# Reading a nanobody interface with a PH domain-containing protein

Our starting design is a 126-residue nanobody that sits against the strands and neighbouring loops of a PH domain-containing protein from Enterococcaceae.

Target, possibly one domain of the protein: MNEMYGLVEVENGTELAFYFVSITINEKAVVLSDRTNGKKPLNLHIPLGEIEKFKTQTIFGTEEISFYFDNHQYKFIEYGNQTIKRFGKLLDEVLSLVVC

Starting nanobody: QVQLQESGGGLVQAGGSLRLSCAASERSFSDLLMGWFRQGPGKEREFAAAILPNGINTYYADSVKGRFTISRDNDKNTVYLQMNSLKPDDTAVYYCAAADLRGGVTLSASDSKYYWGQGTQVTVSS

The predicted pose of the binder on its target:
């Protein structure tokens, strides 16, 4: 089994930032973990019920997954490992089980 | 250490086109975010365009969107900026920039992650 690992673009107001993260989905949350020891690590626990405007798009044959959490847009970009398509499918499945 | 060399600047009439090139002397070019920033007279250096290592995802400042196109050739370790429909306000020194995406990087000239070229002057006459 391949671990899910991807590039996430985070938009906060006028600023756009990029992070490599390890991605885990469980029945309650999406967990993003930074393993790079960078100056600006991204480590987040995102409850499924707080995910808004989830979208999946294919652009030029490349899968993109996006959603909003806590007024930030998160966009996951396929970076040559084919995990973002799997992540989008798993997230769509678990979000379909969350009753709002 | 990434070394960057811009070329293709010059004087052009309004409405004209120029193509900037930036050659990198680093084997890891294909792993880098590449971009172009510019500094006009009396202004701070500002973001113009960026392209991810995959060569597909591109980003533009609103002031150049639709007129400028960034591209890269990973086999030649070169990034390009095609500038069309140039205006006098596009007059600036254009800097090639490179950043390693590990540990986070922002599309801001103040981000300390960038390696910079020496710059190339673009002058657009009316």
């Amino acid at each position: 089994m391949n671990e899910m690992y991807g590039l996430v673009e985070v938009e906060n107001g006028t600023e756009l930032a990029f992070y490599f993260v390890s991605i885990t989905i469980n029945e309650k949350a999406v967990v993003l973990s930074d393993r790079t020891n960078g100056k600006k690590p991204l480590n987040l626990h995102i409850p499924l019920g707080e995910i808004e405007k989830f979208k999946t798009q294919t652009i030029f044959g490349t899968e993109e997954i996006s959603f909003y959490f806590d007024n930030h847009q998160y966009k996951f970009i396929e970076y040559g490992n084919q995990t973002i398509k799997r992540f989008g499918k798993l997230l769509d499945e678990v979000l379909s089980l969350v009753v709002c | 250490q990434v070394q960057l060399q811009e070329s293709g600047g010059g004087l052009v009439q309004a409405g004209g086109s120029l193509r900037l090139s930036c050659a990198a002397s680093e084997r890891s070019f294909s792993d880098l975010l590449m971009g172009w920033f510019r500094q006009g007279p009396g202004k701070e250096r500002e973001f113009a365009a960026a392209i991810l290592p995959n060569g597909i995802n591109t980003y533009y400042a609103d002031s150049v969107k639709g007129r400028f196109t960034i591209s890269r050739d990973n086999d030649k370790n070169t990034v390009y900026l095609q500038m069309n429909s140039l205006k006098p306000d596009d007059t600036a020194v254009y800097y090639c920039a490179a950043a390693d995406l590990r540990g986070g990087v922002t599309l801001s000239a103040s981000d300390s992650k960038y390696y910079w070229g020496q710059g190339t002057q673009v002058t657009v006459s009316s």

Every structure and outcome here is a model prediction, and experiments might show something different. Numbering is sequential along each chain and follows no antibody scheme.

The nanobody's CDR3 runs alongside a target strand, with Val105 and Leu107 making backbone hydrogen bonds to target Phe18 and Leu16, respectively. Binder Leu33, Leu52, Tyr59, Leu101, Val105 and Leu107 gather around target Phe18, while binder Ile56 rests against target Phe60. This design is the current lead, and each variant is built from, and compared with, whichever design holds that place.

## CDR2, CDR3 and the target's strands

Could you say whether Tyr59 to His, Arg102 to Leu and Leu107 to Asn together favour binding?

Prediction: No, they are strongly unfavourable. In the current lead, Tyr59 hydrogen-bonds to target Glu9 and joins Leu107 in covering target Leu16 and Phe18, while Arg102 only grazes the surface. The variant has no reliably modelled binding position. Lost nonpolar cover is a plausible cause, but we cannot single out one change.

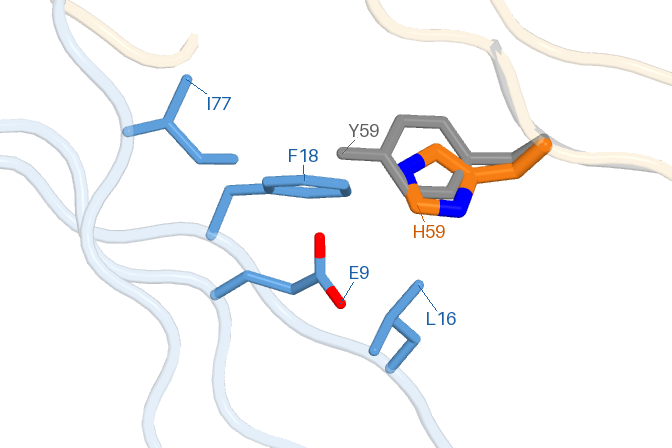
Tyr59 to His is overlaid on the earlier pose near target Glu9, Leu16, Phe18 and Ile77, with the old side chain gray, the new one orange and target residues blue. The close-ups each come from a single predicted structure, whose polar contacts are dashed; some don't hold up in repeat predictions, and the text doesn't count them.

Can you tell me whether Gly103 to Arg improves or worsens binding?

Prediction: Neither; it looks neutral. The glycine backbone hydrogen-bonds to target Thr36 and Lys40, whereas arginine merely brushes Thr36. Those bonds therefore seem dispensable. The current lead stays.

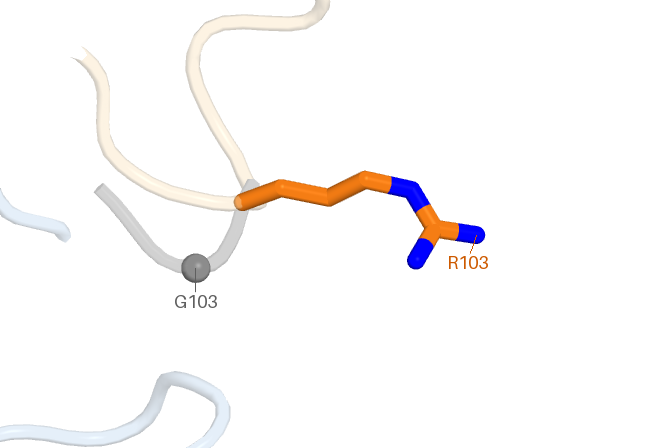
Gly103 to Arg is shown with the old binder laid onto the new pose and no target residue near enough to draw.

What impact does Leu52 to Phe have on binding strength?

Prediction: Strength decreases sharply. Leucine fits against target Leu7 and Phe18, and with phenylalanine no dependable complex emerges. Both are hydrophobic, so the larger, rigid ring may simply be a poor fit. Leucine stays.

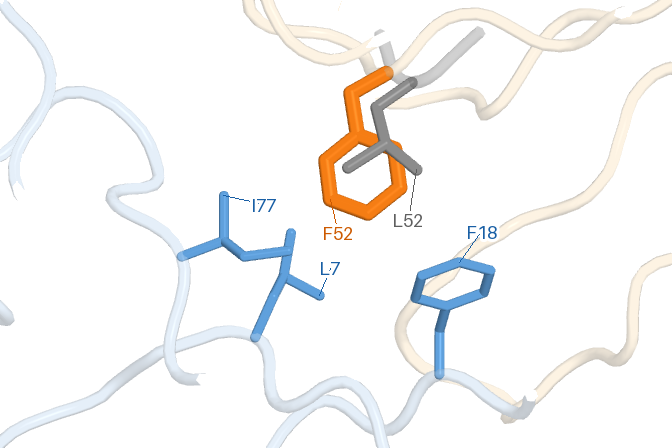
Leu52 to Phe appears beside target Leu7, Phe18 and Ile77.

## Along CDR3

Does Lys113 to Arg sacrifice binding strength?

Prediction: No, strength improves. Neither side chain holds a steady target contact here. Elsewhere, binder Gly103 loses its backbone hydrogen bonds and Val105 its packing against target Phe18, so the contacts do not explain the gain. Arg113 enters the current lead.

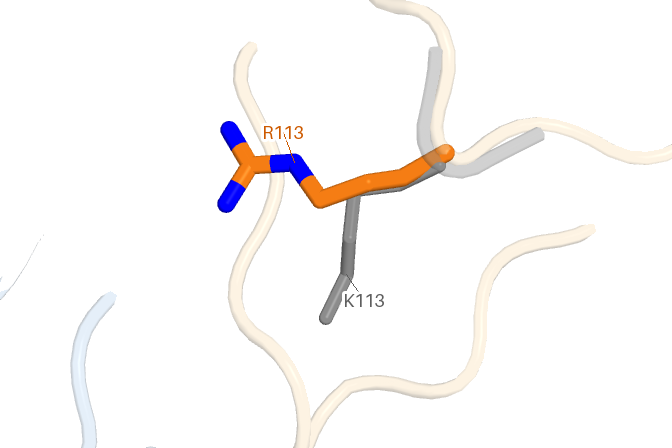
Lys113 to Arg is shown with no target residue near enough to draw.

Could you say whether Gly103 to Phe is a favourable change?

Prediction: It is neutral. Glycine skims the target loop from Thr36 to Gly38, and the new ring settles against Asn37. Meanwhile, binder Thr106 shifts from target Glu15 to Ala17, and binder Arg102 leaves target Phe20. Gains and losses may cancel, and the current lead stands.

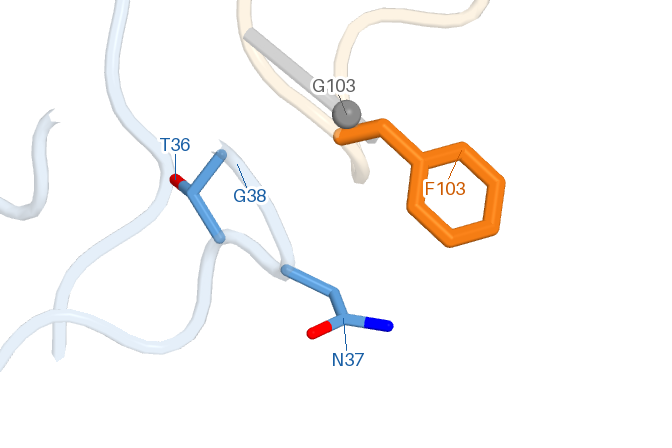
Gly103 to Phe appears beside target Thr36, Asn37 and Gly38.

Does Gly103 to Ser improve or worsen binding?

Prediction: Neither. Serine retains only a glancing contact with target Thr36, and binder Arg102 again leaves target Phe20. The position seems to tolerate quite different side chains, and we continue with glycine.

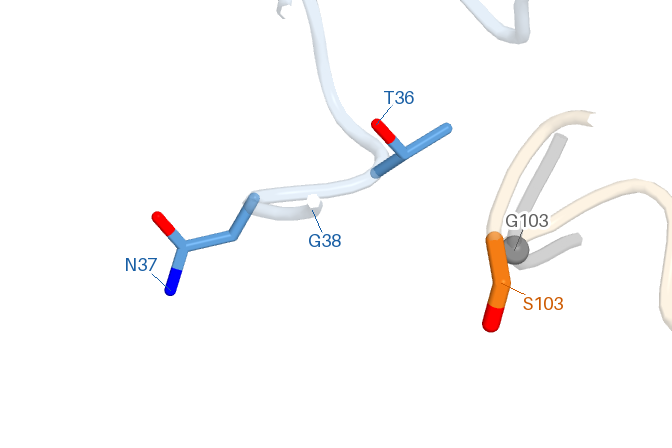
Gly103 to Ser appears beside target Thr36, Asn37 and Gly38.

Can you identify the combined impact of Leu101 to Trp, Gly104 to Val and Ser108 to Lys?

Prediction: Binding strength decreases greatly. Leu101 had rested on target Leu7 and Phe18, Gly104 had grazed Phe18 and Thr36, and Ser108 had hydrogen-bonded to Glu15. The variant cannot be placed with confidence and is dropped. Every change adds bulk, which suggests crowding without telling us where.

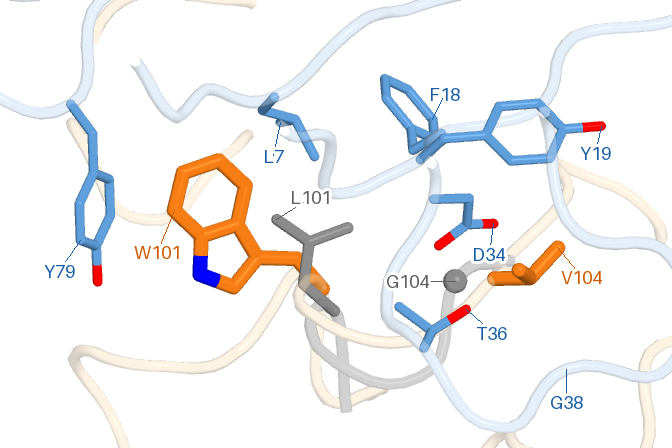
Leu101 to Trp and Gly104 to Val appear among target residues including Leu7, Phe18, Thr36 and Tyr79.

## Around target Phe60 and Phe18

Does Ile56 to Leu sacrifice binding strength?

Prediction: No, strength is preserved. Either side chain leans on target Phe60, as we might expect of equally sized nonpolar groups. Binder Arg102 loses its contact with target Phe20 at no evident cost. The current lead keeps isoleucine.

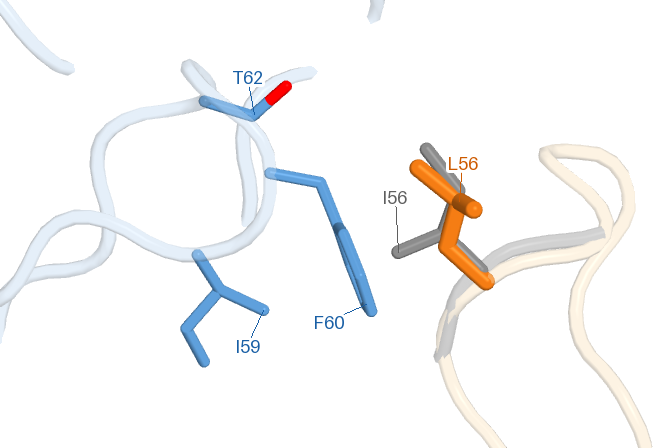
Ile56 to Leu appears beside target Ile59, Phe60 and Thr62.

Would you call Ile56 to Arg, Val105 to Tyr and Ser108 to Thr a favourable combination?

Prediction: No, it is strongly unfavourable. The original residues supply, in order, packing against target Phe60, a backbone bond to Phe18 and a hydrogen bond to Glu15. No convincing bound arrangement remains. Charge beside Phe60 or bulk along the strand could be responsible, but the changes are not separated, and none is kept.

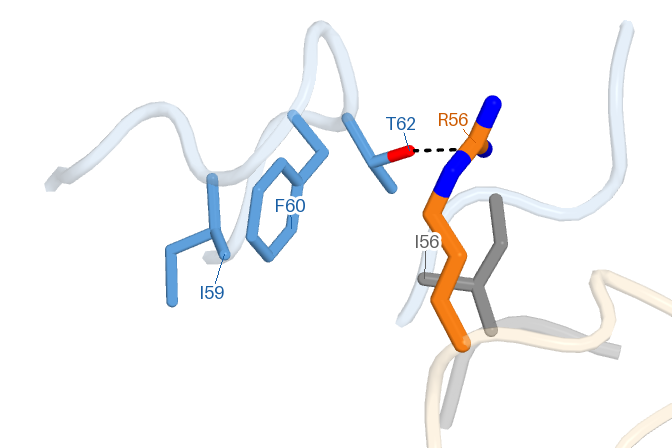
Ile56 to Arg appears beside target Ile59, Phe60 and Thr62.

Can you tell me whether Leu101 to Ile improves or worsens binding?

Prediction: It improves it. Isoleucine keeps the contacts with target Leu7 and Phe18 and adds Tyr79. That tyrosine also gains a hydrogen bond with binder Asp31 and packing from binder Arg102, which leaves target Phe20. Binder Asn57 now meets target Ile77. Moving the side chain's branch closer to the backbone may help the loops seat together. Ile101 joins Arg113 in the current lead.

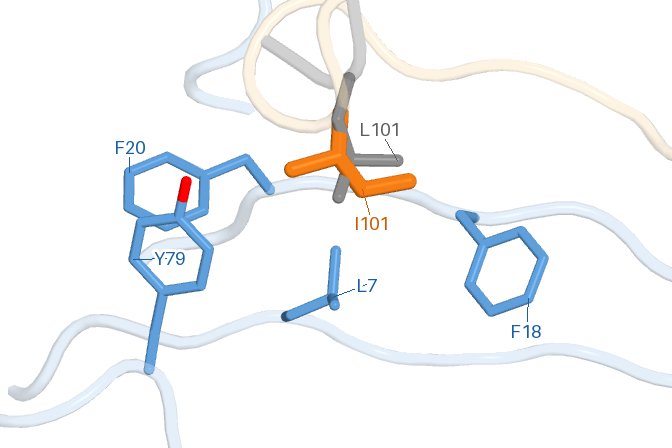
Leu101 to Ile appears beside target Leu7, Phe18, Phe20 and Tyr79.

What does Leu107 to Ser do to binding strength?

Prediction: Strength decreases sharply. Leucine pairs its backbone with target Leu16 while covering Leu16 and Phe18; the serine variant finds no reliable position. Serine could make the same backbone bond, so the missing hydrophobic side chain is the likely cause. Leucine stays.

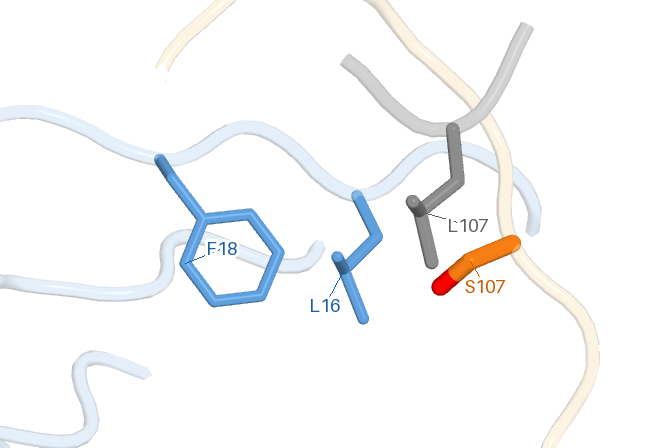
Leu107 to Ser appears beside target Leu16 and Phe18.

Does Leu52 to Ser sacrifice binding strength?

Prediction: Yes, a great deal. In the current lead, leucine contacts target Phe18 and Ile77. Serine holds no lasting contact, and binder Ile56 slips from target Phe60 to Thr62. Since phenylalanine also fared badly, this site appears to need both nonpolar character and a particular size. We keep leucine.

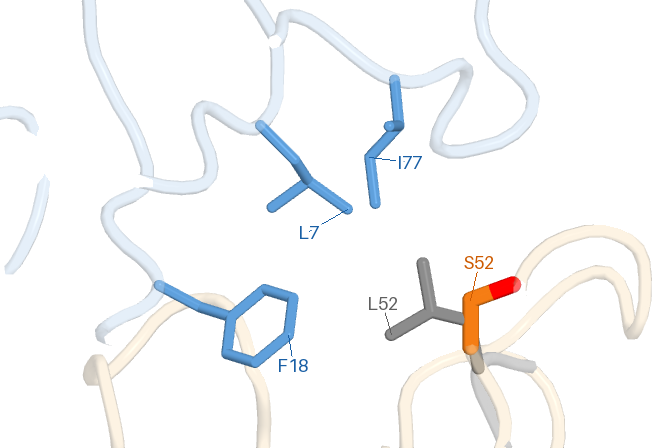
Leu52 to Ser appears beside target Leu7, Phe18 and Ile77.

Could you say whether Ile101 to Ala favours binding?

Prediction: No, it is unfavourable. Packing against target Leu7, Phe18 and Tyr79 gives way to faint contacts with Leu7, Phe20 and Tyr79, although binder Arg102 returns to Phe20. A methyl group probably leaves this space underfilled, and isoleucine stays.

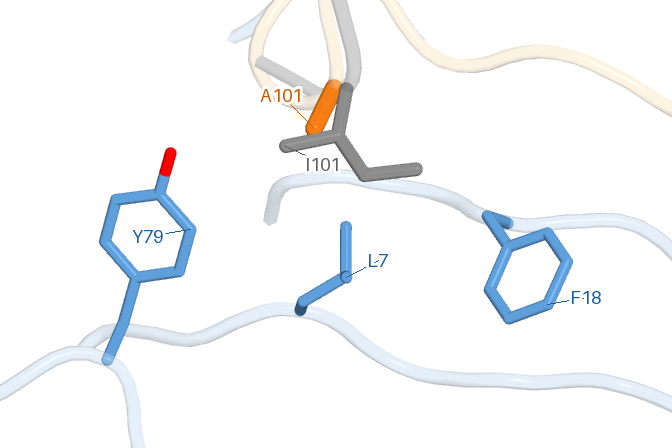
Ile101 to Ala appears beside target Leu7, Phe18 and Tyr79.

## CDR3 and the neighbouring contact at target Glu9

Do Gly103 to Tyr, Val105 to Phe and Thr106 to Gln together improve or worsen binding?

Prediction: They worsen it. Position 103 still grazes target Thr36, position 106 still meets Ala17, and Phe105 adds packing to its backbone bond with Phe18. However, binder Leu33 and Leu52 lose target Phe18, and binder Asn57 loses a hydrogen bond to target Glu64. The ring at 105 may displace its neighbours, though its effect is not isolated. The current lead stands.

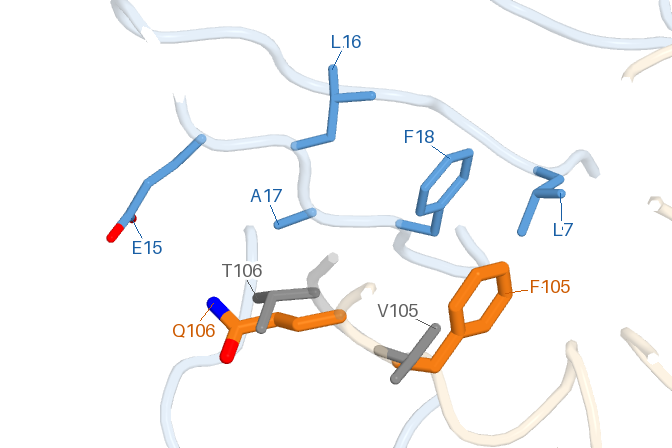
Val105 to Phe and Thr106 to Gln appear beside target Leu7, Glu15, Leu16, Ala17 and Phe18.

Can you identify the combined impact of Gly103 to Phe, Ser112 to Pro and Tyr114 to Phe?

Prediction: Binding strength increases. Position 103 exchanges a light touch on target Thr36 for packing against Lys39, whose long carbon chain can support a ring. Position 112 loses its faint contact with Lys39, and 114 has no steady contact before or after. This comparison alone cannot divide the credit. All three changes enter the current lead.

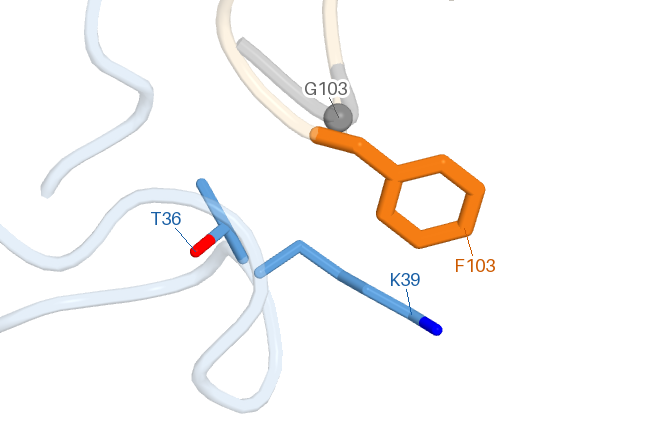
Gly103 to Phe appears beside target Thr36 and Lys39.

Does Tyr59 to Val sacrifice binding strength?

Prediction: Yes, strength is sacrificed. Tyrosine hydrogen-bonds to target Glu9 and lies across Glu9, Leu16 and Phe18, while valine reaches only Leu16. Binder Arg102 and Phe103 also lose target Tyr79 and Lys39, respectively. A short nonpolar side chain seems insufficient, and tyrosine stays.

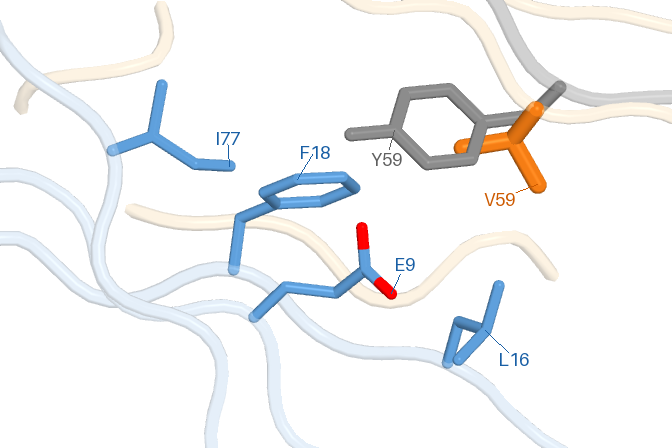
Tyr59 to Val appears beside target Glu9, Leu16, Phe18 and Ile77.

Would you call Tyr59 to His a favourable change?

Prediction: No, it is unfavourable. Histidine keeps the hydrogen bond to target Glu9 and the Leu16 contact, but loses packing against Glu9 and Phe18. The same Arg102 and Phe103 contacts disappear. The hydrogen bond apparently needs tyrosine's broader ring alongside it, and the current lead stands.

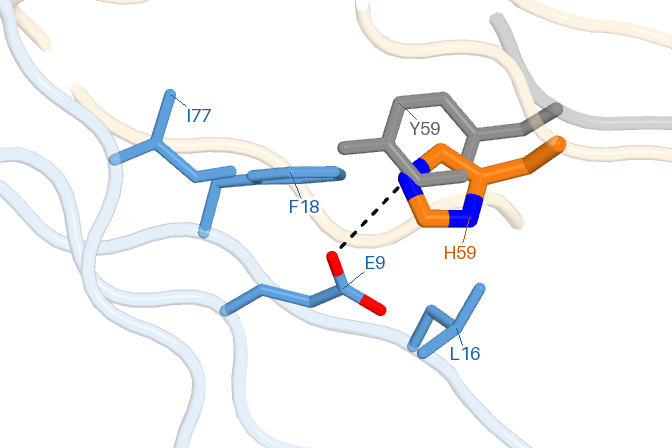
Tyr59 to His appears beside target Glu9, Leu16, Phe18 and Ile77.

Does Phe103 to Gly improve or worsen binding?

Prediction: It worsens it. Glycine gives up target Lys39 and only brushes Thr36, while binder Arg102 loses target Tyr79. This reversal isolates a contribution from Phe103, which we keep. Because the same ring was neutral earlier, its value seems to depend on the surrounding changes.

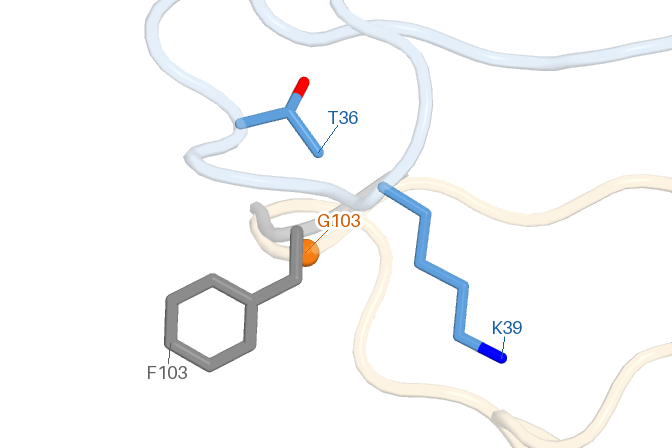
Phe103 to Gly appears beside target Thr36 and Lys39.

## The whole interface

The best design overall carries Leu101 to Ile, Gly103 to Phe, Ser112 to Pro, Lys113 to Arg and Tyr114 to Phe. It is predicted to bind far better than the start, with a confidently modelled interface.

Final nanobody: QVQLQESGGGLVQAGGSLRLSCAASERSFSDLLMGWFRQGPGKEREFAAAILPNGINTYYADSVKGRFTISRDNDKNTVYLQMNSLKPDDTAVYYCAAADIRFGVTLSASDPRFYWGQGTQVTVSS

Here binder Arg113 does reach the target, hydrogen-bonding to the Lys39 backbone and lying against Lys40 despite their like charges.

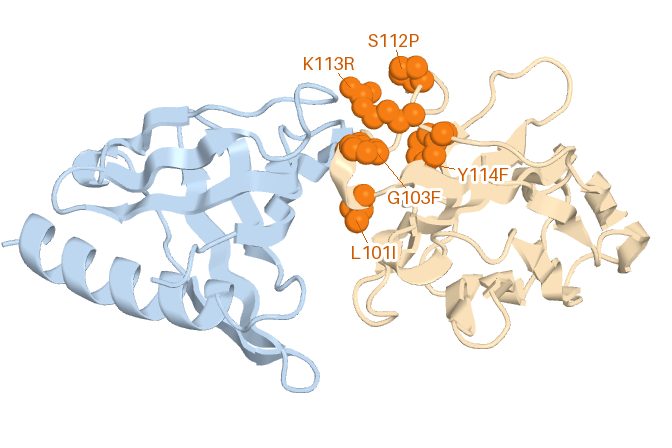
The final complex shows the target in pale blue, the binder in pale orange and side chains that differ from the start as orange spheres.

So what does this target want? The predictions favour closely fitted hydrophobic cover around its Leu7, Leu16 and Phe18. On the binder, that means leucine at 52 and 107, isoleucine at 101 reaching target Tyr79, and tyrosine at 59 combining packing with a hydrogen bond to target Glu9. Binder positions 105 and 107 supply backbone pairing, and either isoleucine or leucine at 56 suits target Phe60. Position 103 is more tolerant, with phenylalanine favoured in the final setting, where it meets target Lys39.

The predictions argue against shrinking binder residues 52, 59, 101 or 107, and against enlarging 52 to phenylalanine. Charge at 56 and large rings at 101 or 105 also call for caution, though these were seen only alongside other changes.